Mutating an antibody Fv against a CdiI immunity protein domain

The target was a CdiI immunity protein domain-containing protein, with the sequence: MTVPTYSVADRFASWERLICRLEPGWDGDDFYPISAYDNDLDSRDALDQVMRALPEEANEGPLGQLLARLDTRFRAATVPDPELSLRPWVRPTTERPEEELGEWWKRKPVRVPWPE

The starting Fv, with its heavy (H:) and light (L:) chains each numbered sequentially, was: VH: QVQLPESGPRLVKPSETLSLTCSVSGESVTKRGAFWTWIRQHPGKGLEWIGNIFSDGLTYYSPSLKTRLTISIDTSKNQFYLRLNSATAADTAVYYCARATVGLFDIFTITILMEVWGQGTTVTVSS VL: DIVMTQSPLSLPVTPGEPASISCRSSQSLVNSEGHSYLDWYLQKPGQSPQLLIYLASNRASGVPDRFSGSGSGTYFTLKISRVEAEDVGVYYCMQNLEYPFTFGQGTKVEIK

Computed backbone of the complex, before any changes:
């Protein structure tokens, strides 16, 4: 999947909606399997690729600021997962060494949004 | 004032490797906000995108060429390269390198603009 | 792969008159924000291609306002309101919505 010729807005919306699902106030009742969680983390990878392709100034611009705010909320709704305990169900589409993975792959929700 | 001269052998024998260099001047190949592209133009025909490489080494290749194609970058020489194995007469073309500018048109729409092109170099694959 | 089809392939023009070139894509080029990922290039004789129009309708820096692009989705038009001698060359549409990026066959504009 490519930098960056399709909807940044859709991937941003997916990331925001995932974060809302993880937070205590979520009142939705739609079906949300673990594969949807995996897909939502892939959306954050895509946003990371977009930010890497843009000029560095974009980190401090409106898109970068919005991402930083969302990432802060994600961190607050998750805990570190150094054992990668959600594998094999949750893994990036493109495998990379662990040190190159975005932090979202190395954390797990405090409150899981999917059925067992 | 970015300039992108292409260089390399103009004649390549069939089955040998077609190798080209794009020398970048006027900015670093490591600068974010750009990626580096190869495009070719067959005799009497139109343009064909070959592939591109980002400053961090990520590559994307045309599916039709992928099995024979390598694009690489050398940050110390400020160059990027095209290597196409097992050349055939079908690879005869003018080869261009280009700089693609990556930007935001608005907060959520990415643009890719191939604004700077090299002058082109003709490669003939012939016995 | 997205196929780009241009019409006409050859366009003889008289200086001072308008010209119009069309481009059709095999799939919609619209993203979720409503922007079409369609660019136009001009390759003048003996030169490298140069960008004219991006996102269907936006002129690149330094491009005269006699050039305009329009269209959305799968059908696009490049217009030159009054052709000048320096406008001769081959015009290409290109999509950059998804890899592989693909060009139309080109439209050769020449003085008749």
């Amino acid at each position: 999947m490519t930098v960056p010729t399709y909807s940044v807005a859709d991937r941003f919306a997916s990331w925001e909606r995932l974060i809302c699902r993880l937070e205590p106030g979520w009142d939705g009742d739609d079906f949300y399997p673990i594969s949807a969680y995996d897909n939502d983390l892939d959306s954050r990878d895509a946003l990371d690729q977009v930010m890497r392709a843009l000029p560095e100034e974009a980190n401090e611009g409106p898109l970068g600021q919005l991402l930083a705010r969302l990432d802060t909320r994600f961190r607050a709704a998750t805990v570190p997962d150094p054992e990668l305990s959600l594998r094999p169900w949750v893994r990036p589409t493109t495998e990379r060494p662990e040190e190159e993975l975005g932090e979202w792959w190395k954390r797990k929700p405090v409150r899981v949004p999917w059925p067992e | 004032q970015v300039q992108l001269p292409e260089s390399g052998p103009r004649l390549v024998k069939p089955s040998e490797t077609l190798s080209l260099t794009c020398s970048v001047s006027g900015e670093s190949v490591t600068k974010r906000g750009a990626f580096w592209t190869w495009i070719r133009q067959h005799p009497g025909k139109g343009l064909e995108w070959i592939g591109n490489i980002f400053s961090d080494g990520l590559t994307y290749y045309s599916p039709s060429l992928k099995t024979r194609l390598t694009i690489s970058i050398d940050t110390s020489k400020n160059q990027f390269y095209l290597r196409l194995n097992s050349a055939t007469a079908a690879d005869t073309a003018v080869y261009y390198c280009a700089r693609a500018t990556v930007g935001l048109f608005d907060i959520f729409t990415i643009t890719i603009l191939m604004e700077v092109w090299g002058q082109g170099t003709t490669v003939t694959v012939s016995s | 792969d997205i196929v780009m089809t241009q019409s006409p392939l050859s366009l003889p023009v008289t200086p001072g008159e308008p010209a119009s070139i069309s481009c059709r894509s095999s799939q919609s080029l619209v993203n979720s924000e409503g922007h079409s990922y369609l660019d136009w290039y001009l390759q003048k004789p003996g030169q490298s291609p140069q960008l004219l129009i991006y996102l269907a309708s936006n002129r690149a820096s330094g491009v005269p306002d006699r050039f305009s692009g329009s269209g959305s989705g799968t059908y696009f038009t490049l217009k030159i309101s009054r052709v000048e001698a320096e406008d001769v060359g081959v015009y290409y549409c290109m999509q950059n919505l998804e890899y592989p990026f693909t060009f139309g066959q080109g439209t050769k504009v020449e003085i008749k």

Every structure and binding outcome here comes from prediction, and nothing was measured.

The first mutant, H:G33S/H:L104A, ranked far worse than its parent, the starting design, and could not be placed reliably on the target. In the parent, H:Gly33 in CDR-H1 made a main-chain hydrogen bond with target Ala53, while H:Leu104 in CDR-H3 lay against target Leu54 and Leu63. Serine may have crowded that close backbone approach, and alanine would have left the leucines less covered.

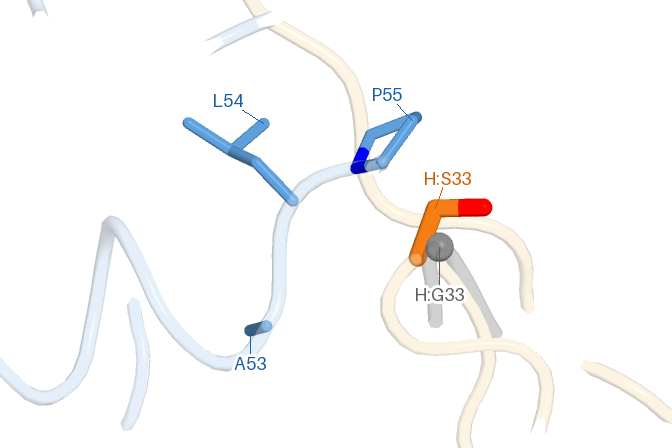
H:G33S laid onto the parent's pose near target Ala53, Leu54 and Pro55, with the old side chain gray, the new one orange and target residues blue, as in all close-ups. The close-ups each come from a single predicted structure, whose polar contacts are dashed; some don't hold up in repeat predictions, and the text doesn't count them.

H:R32G/H:L104Y also underperformed badly in silico, with no dependable binding mode. Glycine removed the CDR-H1 side chain that had rested on target Arg52 and Glu56, and tyrosine brought a rigid ring and a hydroxyl to the leucine patch. Either could have been responsible.

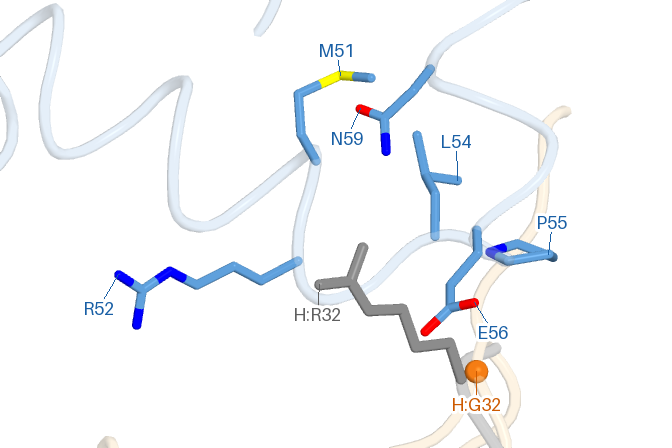
H:R32G with target Met51, Arg52, Glu56 and their neighbors.

With H:L104G/L:S32I, the modelled interaction became much weaker and its geometry uncertain. L:Ser32 in CDR-L1 had only grazed target Ser7 and Asp10, polar company for an isoleucine. Stripping H:Leu104 of its side chain seemed the likelier cause, since it took away hydrophobic contact and could loosen the loop.

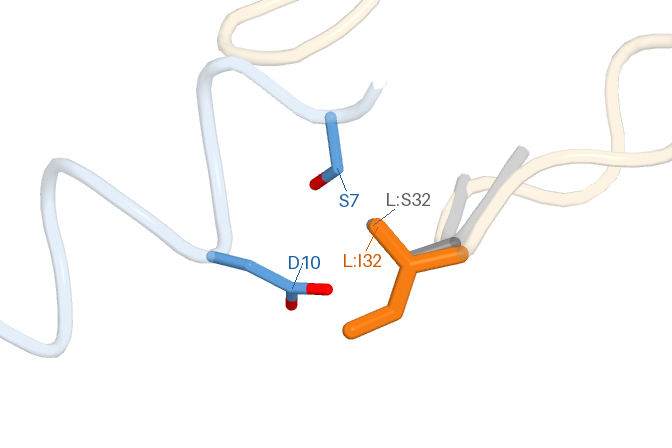
L:S32I laid onto the parent's pose beside target Ser7 and Asp10.

H:D56Y/H:I110D came out far behind in the prediction, which found no convincing complex. H:Ile110 in CDR-H3 had nestled among target Val8, Val50 and Leu54, where a carboxylate would be expected to shed water without finding a partner. The tyrosine in CDR-H2 also removed a negative charge lying just within reach of target Arg52.

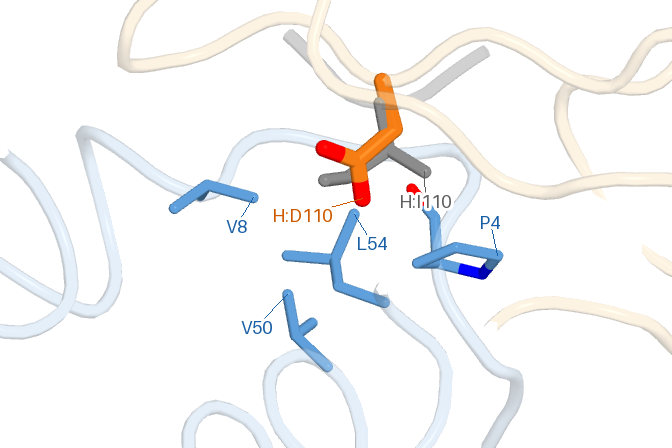
H:I110D laid onto the parent's pose among target Pro4, Val8, Val50 and Leu54.

H:V102T/L:E98M was expected to reduce affinity sharply. H:Val102 in CDR-H3 had sat against target Ala53, and threonine kept its shape but replaced a methyl with a hydroxyl, perhaps a poor trade on a nonpolar surface. L:Glu98 in CDR-L3 had merely brushed target Thr5. The mutant had no trustworthy pose, and the old contacts hardly explained so large a loss.

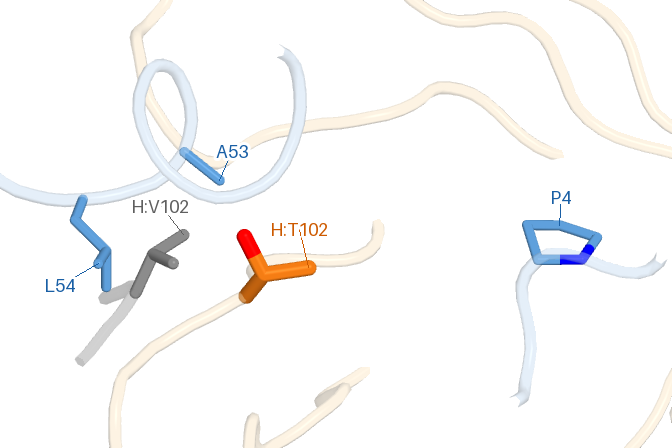
H:V102T with target Pro4, Ala53 and Leu54.

The next mutant, H:G33V/H:F108S, ranked much worse and did not dock convincingly. H:Phe108 in CDR-H3 had spread its ring across target Val8, Ala9, Phe12 and Leu63, a hydrophobic surface that serine could scarcely cover. Meanwhile, valine put a branched side chain where H:Gly33 had approached target Ala53.

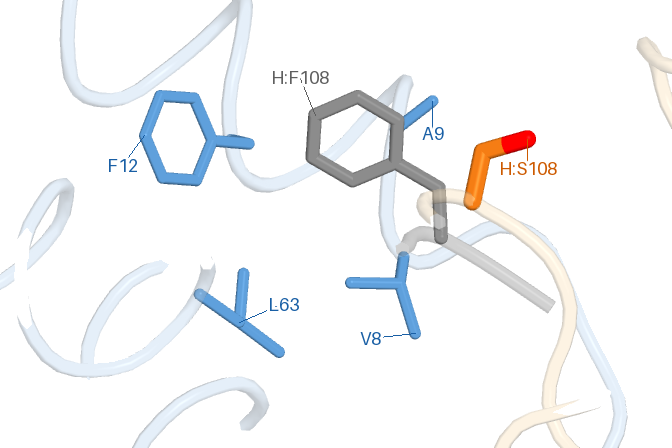
H:F108S laid onto the parent's pose against target Val8, Ala9, Phe12 and Leu63.

H:G103S/L:L97R left the ranking about where it was, so the parent was kept. H:Ser103 skimmed target Leu54 much as the glycine had. In CDR-L3, L:Leu97 had hydrogen-bonded to target Thr5 through its backbone, whereas the arginine leaned on target Tyr6. H:Arg32 also lost its packing against target Arg52, and the gains and losses may have cancelled.

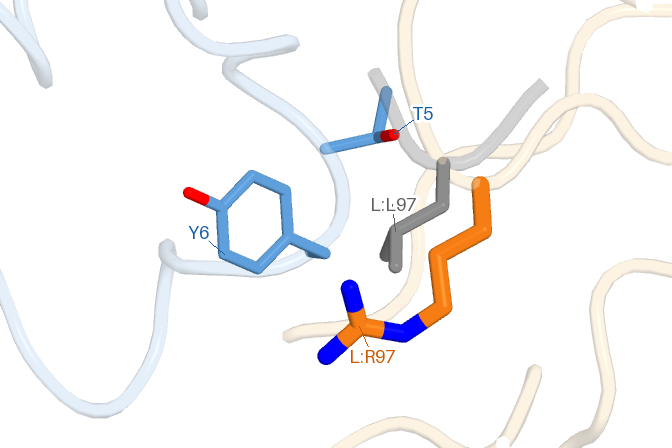
L:L97R beside target Thr5 and Tyr6.

H:R32G/L:Y37R came out roughly level in the prediction and was not carried forward. H:Gly32 gave up the arginine's contacts with target Arg52 and Glu56, making only glancing ones with Ala53, Leu54 and Pro55. L:Arg37 in CDR-L1 just reached target Tyr6, where the tyrosine had made no persistent contact. Unless that compensated, H:Arg32 was dispensable here, which cast suspicion on H:L104Y in the earlier pairing.

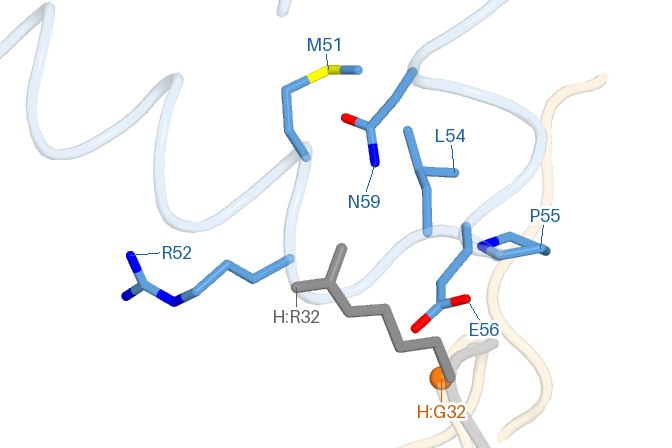
H:R32G shown with target Arg52, Leu54, Pro55, Glu56 and nearby residues.

For H:L104I/H:F108Y, the modelled interaction was far weaker, and no reliable pose emerged. Both parent residues had touched target Leu63, making them neighbors on one hydrophobic surface. Isoleucine moved the side-chain branch closer to the backbone, and tyrosine added a hydroxyl. That such conservative changes cost so much suggested a fit that depended on exact shape.

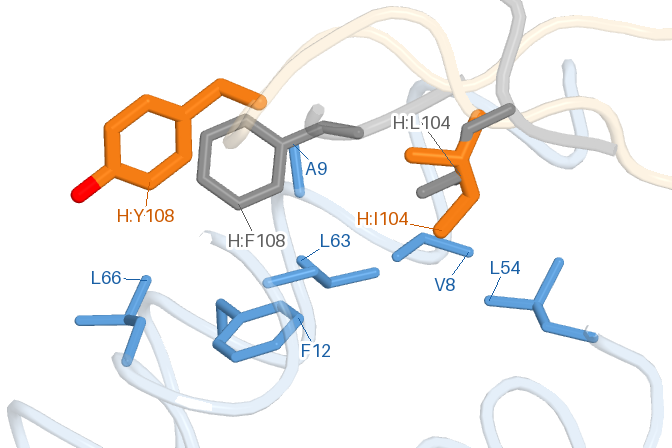
H:L104I/H:F108Y with target Val8, Ala9, Phe12, Leu54, Leu63 and Leu66.

H:R32E/H:F54V fell far behind in the prediction, its placement unresolved. Glutamate put a negative charge beside target Glu56, which could be more damaging than simply removing the arginine. In CDR-H2, valine took away the ring that had lain on target Val3 and Ala53. The two effects could not be separated.

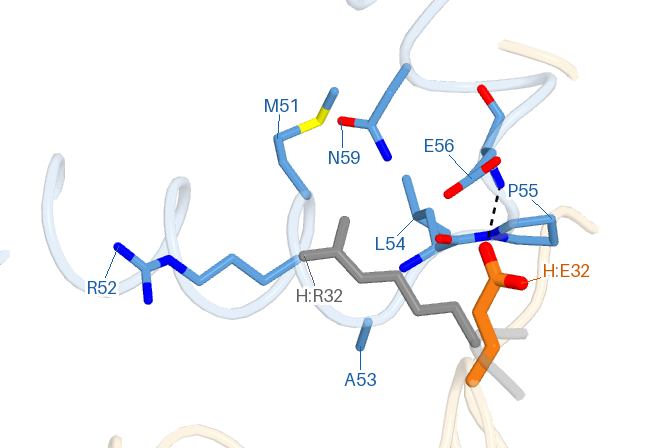
H:R32E with target Arg52, Glu56 and the surrounding residues.

H:L58V/L:L97Y outperformed the starting design in silico and became the parent. H:Val58 in CDR-H2 met target Met1, where the leucine had made no lasting contact. L:Tyr97 traded the backbone hydrogen bond to target Thr5 for packing against Tyr6, and L:Asn31 closed on Tyr6 too. Arginine had also reached Tyr6 without a net gain, so the aromatic ring may have fitted better, or the benefit may have come from H:Val58.

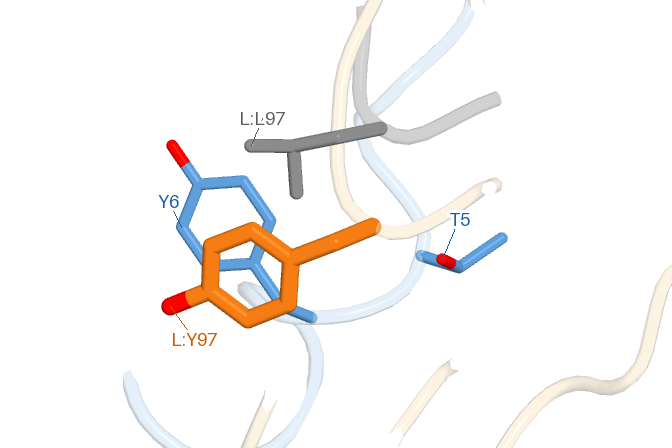
L:L97Y beside target Thr5 and Tyr6.

H:G33F/H:L104F ranked far worse than this parent and yielded no credible complex. One ring went where H:Gly33 had bonded to the backbone of target Ala53, and the other replaced H:Leu104, which in this parent touched target Leu54 and Leu63 only lightly. Crowding at either site was plausible.

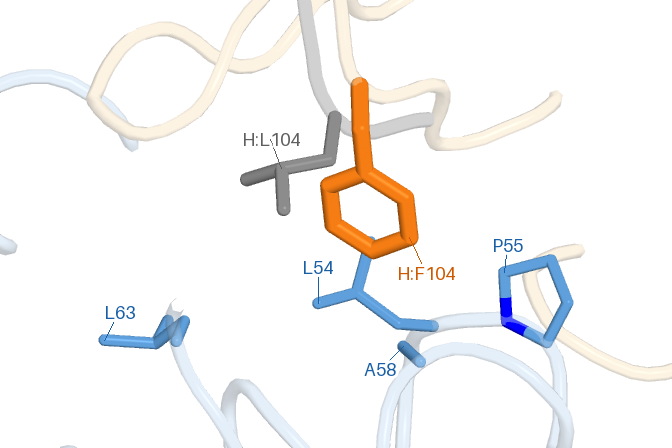
H:L104F laid onto the parent's pose near target Leu54, Pro55, Ala58 and Leu63.

H:Y60I/H:F108I was expected to reduce affinity. H:Ile60 in CDR-H2 still rested on target Thr2 but could not make the tyrosine's hydrogen bond to its backbone. H:Ile108 retained only target Ala9, losing Val8, Phe12 and Leu63, presumably for want of the ring's reach. H:Phe54 left target Ala53, and although it and H:Ile110 picked up Met1, this apparently did not make up the loss.

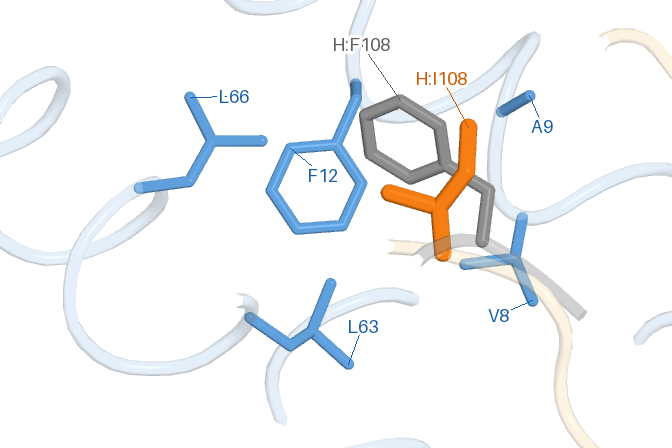
H:F108I with target Val8, Ala9, Phe12, Leu63 and Leu66.

With H:Y60N/H:T111V, the modelled interaction grew stronger, and this mutant took over as parent. H:Asn60 replaced the tyrosine's packing and backbone bond at target Thr2 with hydrogen bonds to Thr2 and to the backbone of Met1. A compact amide seemed well suited to the polar groups at the target's N-terminus. H:Val111 in CDR-H3, like the threonine, made no steady contact, though it could have shaped the loop. Elsewhere, H:Phe35 gained contact with target Val3, and L:Tyr37 with Tyr6.

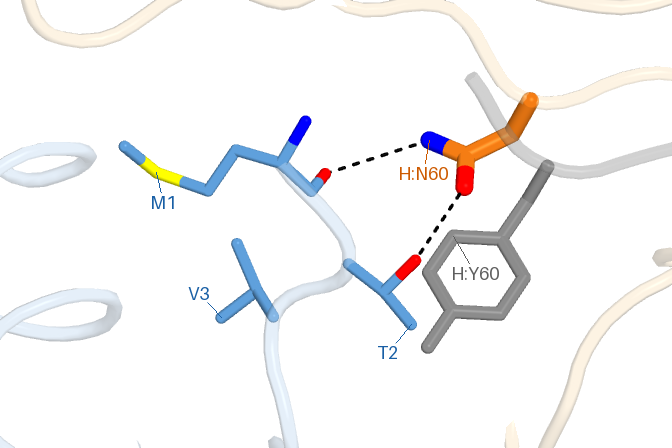
H:Y60N with target Met1, Thr2 and Val3.

H:F108Y/L:E98V underperformed that parent in silico. H:Tyr108 still covered target Val8, Ala9, Phe12 and Leu63, and L:Val98 settled against Tyr6, which the glutamate had only grazed. The losses lay elsewhere: H:Val102 left target Leu54, H:Ile107 left Leu66, and H:Phe54 exchanged Ala53 for Val3. The hydroxyl may have nudged CDR-H3 out of position. Because the pose survived, H:L104I looked the likelier cause of the earlier collapse with H:F108Y, although the parents differed.

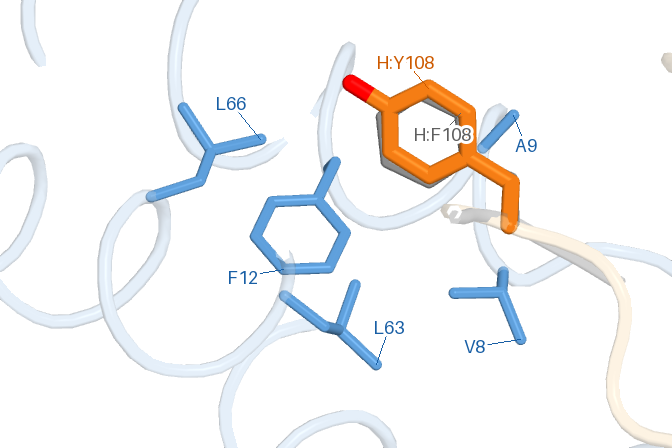
H:F108Y against target Val8, Ala9, Phe12, Leu63 and Leu66.

H:F35A/H:T101S came out ahead in the prediction and was adopted as parent. Alanine gave up the contact between H:Phe35 in CDR-H1 and target Val3, and position H:101 in CDR-H3 made no steady contact before or after. The gain therefore appeared indirect, with smaller side chains perhaps letting the loops settle. H:Arg32 gained packing on target Pro55 and H:Leu104 on Leu63, while H:Ile110 shifted from Val50 to Val8.

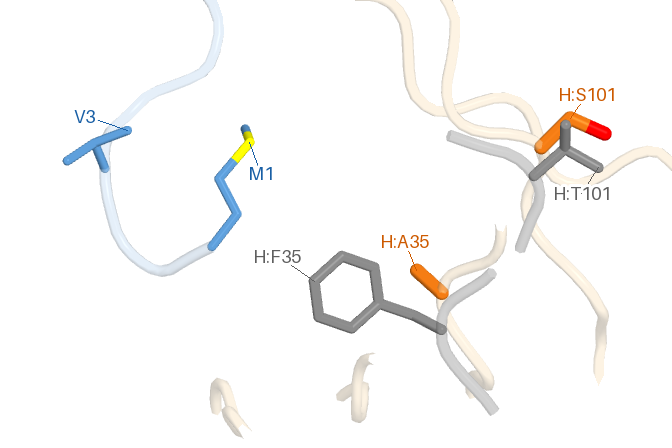
H:F35A/H:T101S near target Met1 and Val3.

H:G33Y/H:L104F ranked far worse, and the antibody shifted on the target. In place of the glycine's bond to target Ala53, H:Tyr33 lay across Pro55, Glu57 and Ala58, with a backbone hydrogen bond to Glu57. H:Arg32 left target Met51 and Arg52 for a salt bridge with Glu57, and H:Phe54 reached Leu54. H:Phe104, however, made no sustained contact with the target. The new interactions apparently could not repay the loss of the original seating.

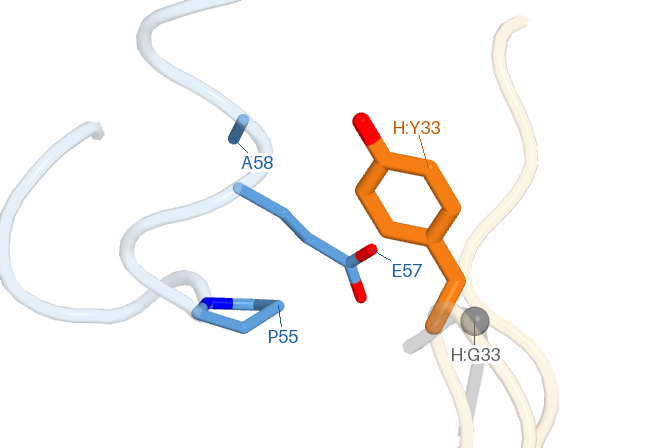
H:G33Y with target Pro55, Glu57 and Ala58, the parent laid onto the new pose.

The best design overall was thus the H:F35A/H:T101S mutant, which also carried H:L58V, H:Y60N, H:T111V and L:L97Y. It ranked far better than the starting design, and its interface was predicted with confidence.

Its sequence was: VH: QVQLPESGPRLVKPSETLSLTCSVSGESVTKRGAAWTWIRQHPGKGLEWIGNIFSDGVTNYSPSLKTRLTISIDTSKNQFYLRLNSATAADTAVYYCARASVGLFDIFTIVILMEVWGQGTTVTVSS VL: DIVMTQSPLSLPVTPGEPASISCRSSQSLVNSEGHSYLDWYLQKPGQSPQLLIYLASNRASGVPDRFSGSGSGTYFTLKISRVEAEDVGVYYCMQNYEYPFTFGQGTKVEIK

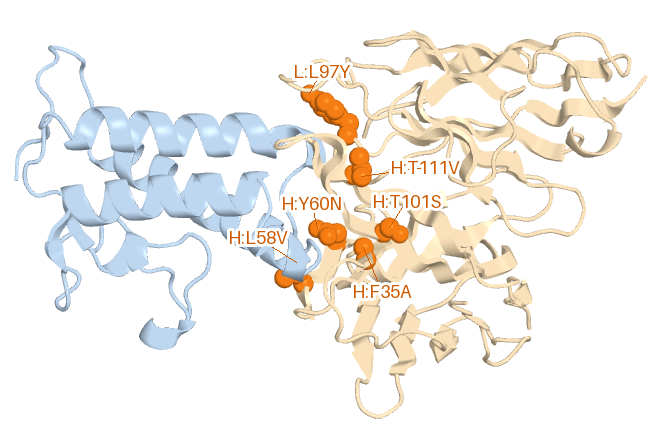
The final complex, with the target pale blue, the binder pale orange and the side chains that differ from the start as orange spheres.

Taken together, the predictions favored a closely fitted, nonpolar CDR-H3 on the target's helical surface. That meant H:Phe108 over Val8, Ala9, Phe12 and Leu63, H:Leu104 against Leu54 and Leu63, and H:Ile110 against Val8 and Leu54, flanked by H:Val102 and H:Ile107. They also favored glycine at H:33, bonded to the backbone of target Ala53. Beside it, H:Arg32 bonded to the target's backbone in the final model, though it had seemed dispensable earlier, and H:Asp56 formed a salt bridge with target Arg52.

The favored mutations lay around this core. They put a small hydrophobe at H:58 against target Met1, an amide at H:60 for the N-terminal backbone, and a tyrosine at L:97, which in the end both packed on target Tyr6 and bonded to Thr5 through its backbone. Smaller residues at H:35 and H:101 and valine at H:111 accompanied gains without steady contacts of their own.

The predictions argued against any side chain at H:33, against replacing H:Leu104 or H:Phe108 even conservatively, against polar or charged groups at H:102 and H:110, and against an acid at H:32 near target Glu56. Since every mutation was tested alongside another, these preferences for individual positions remain inferences.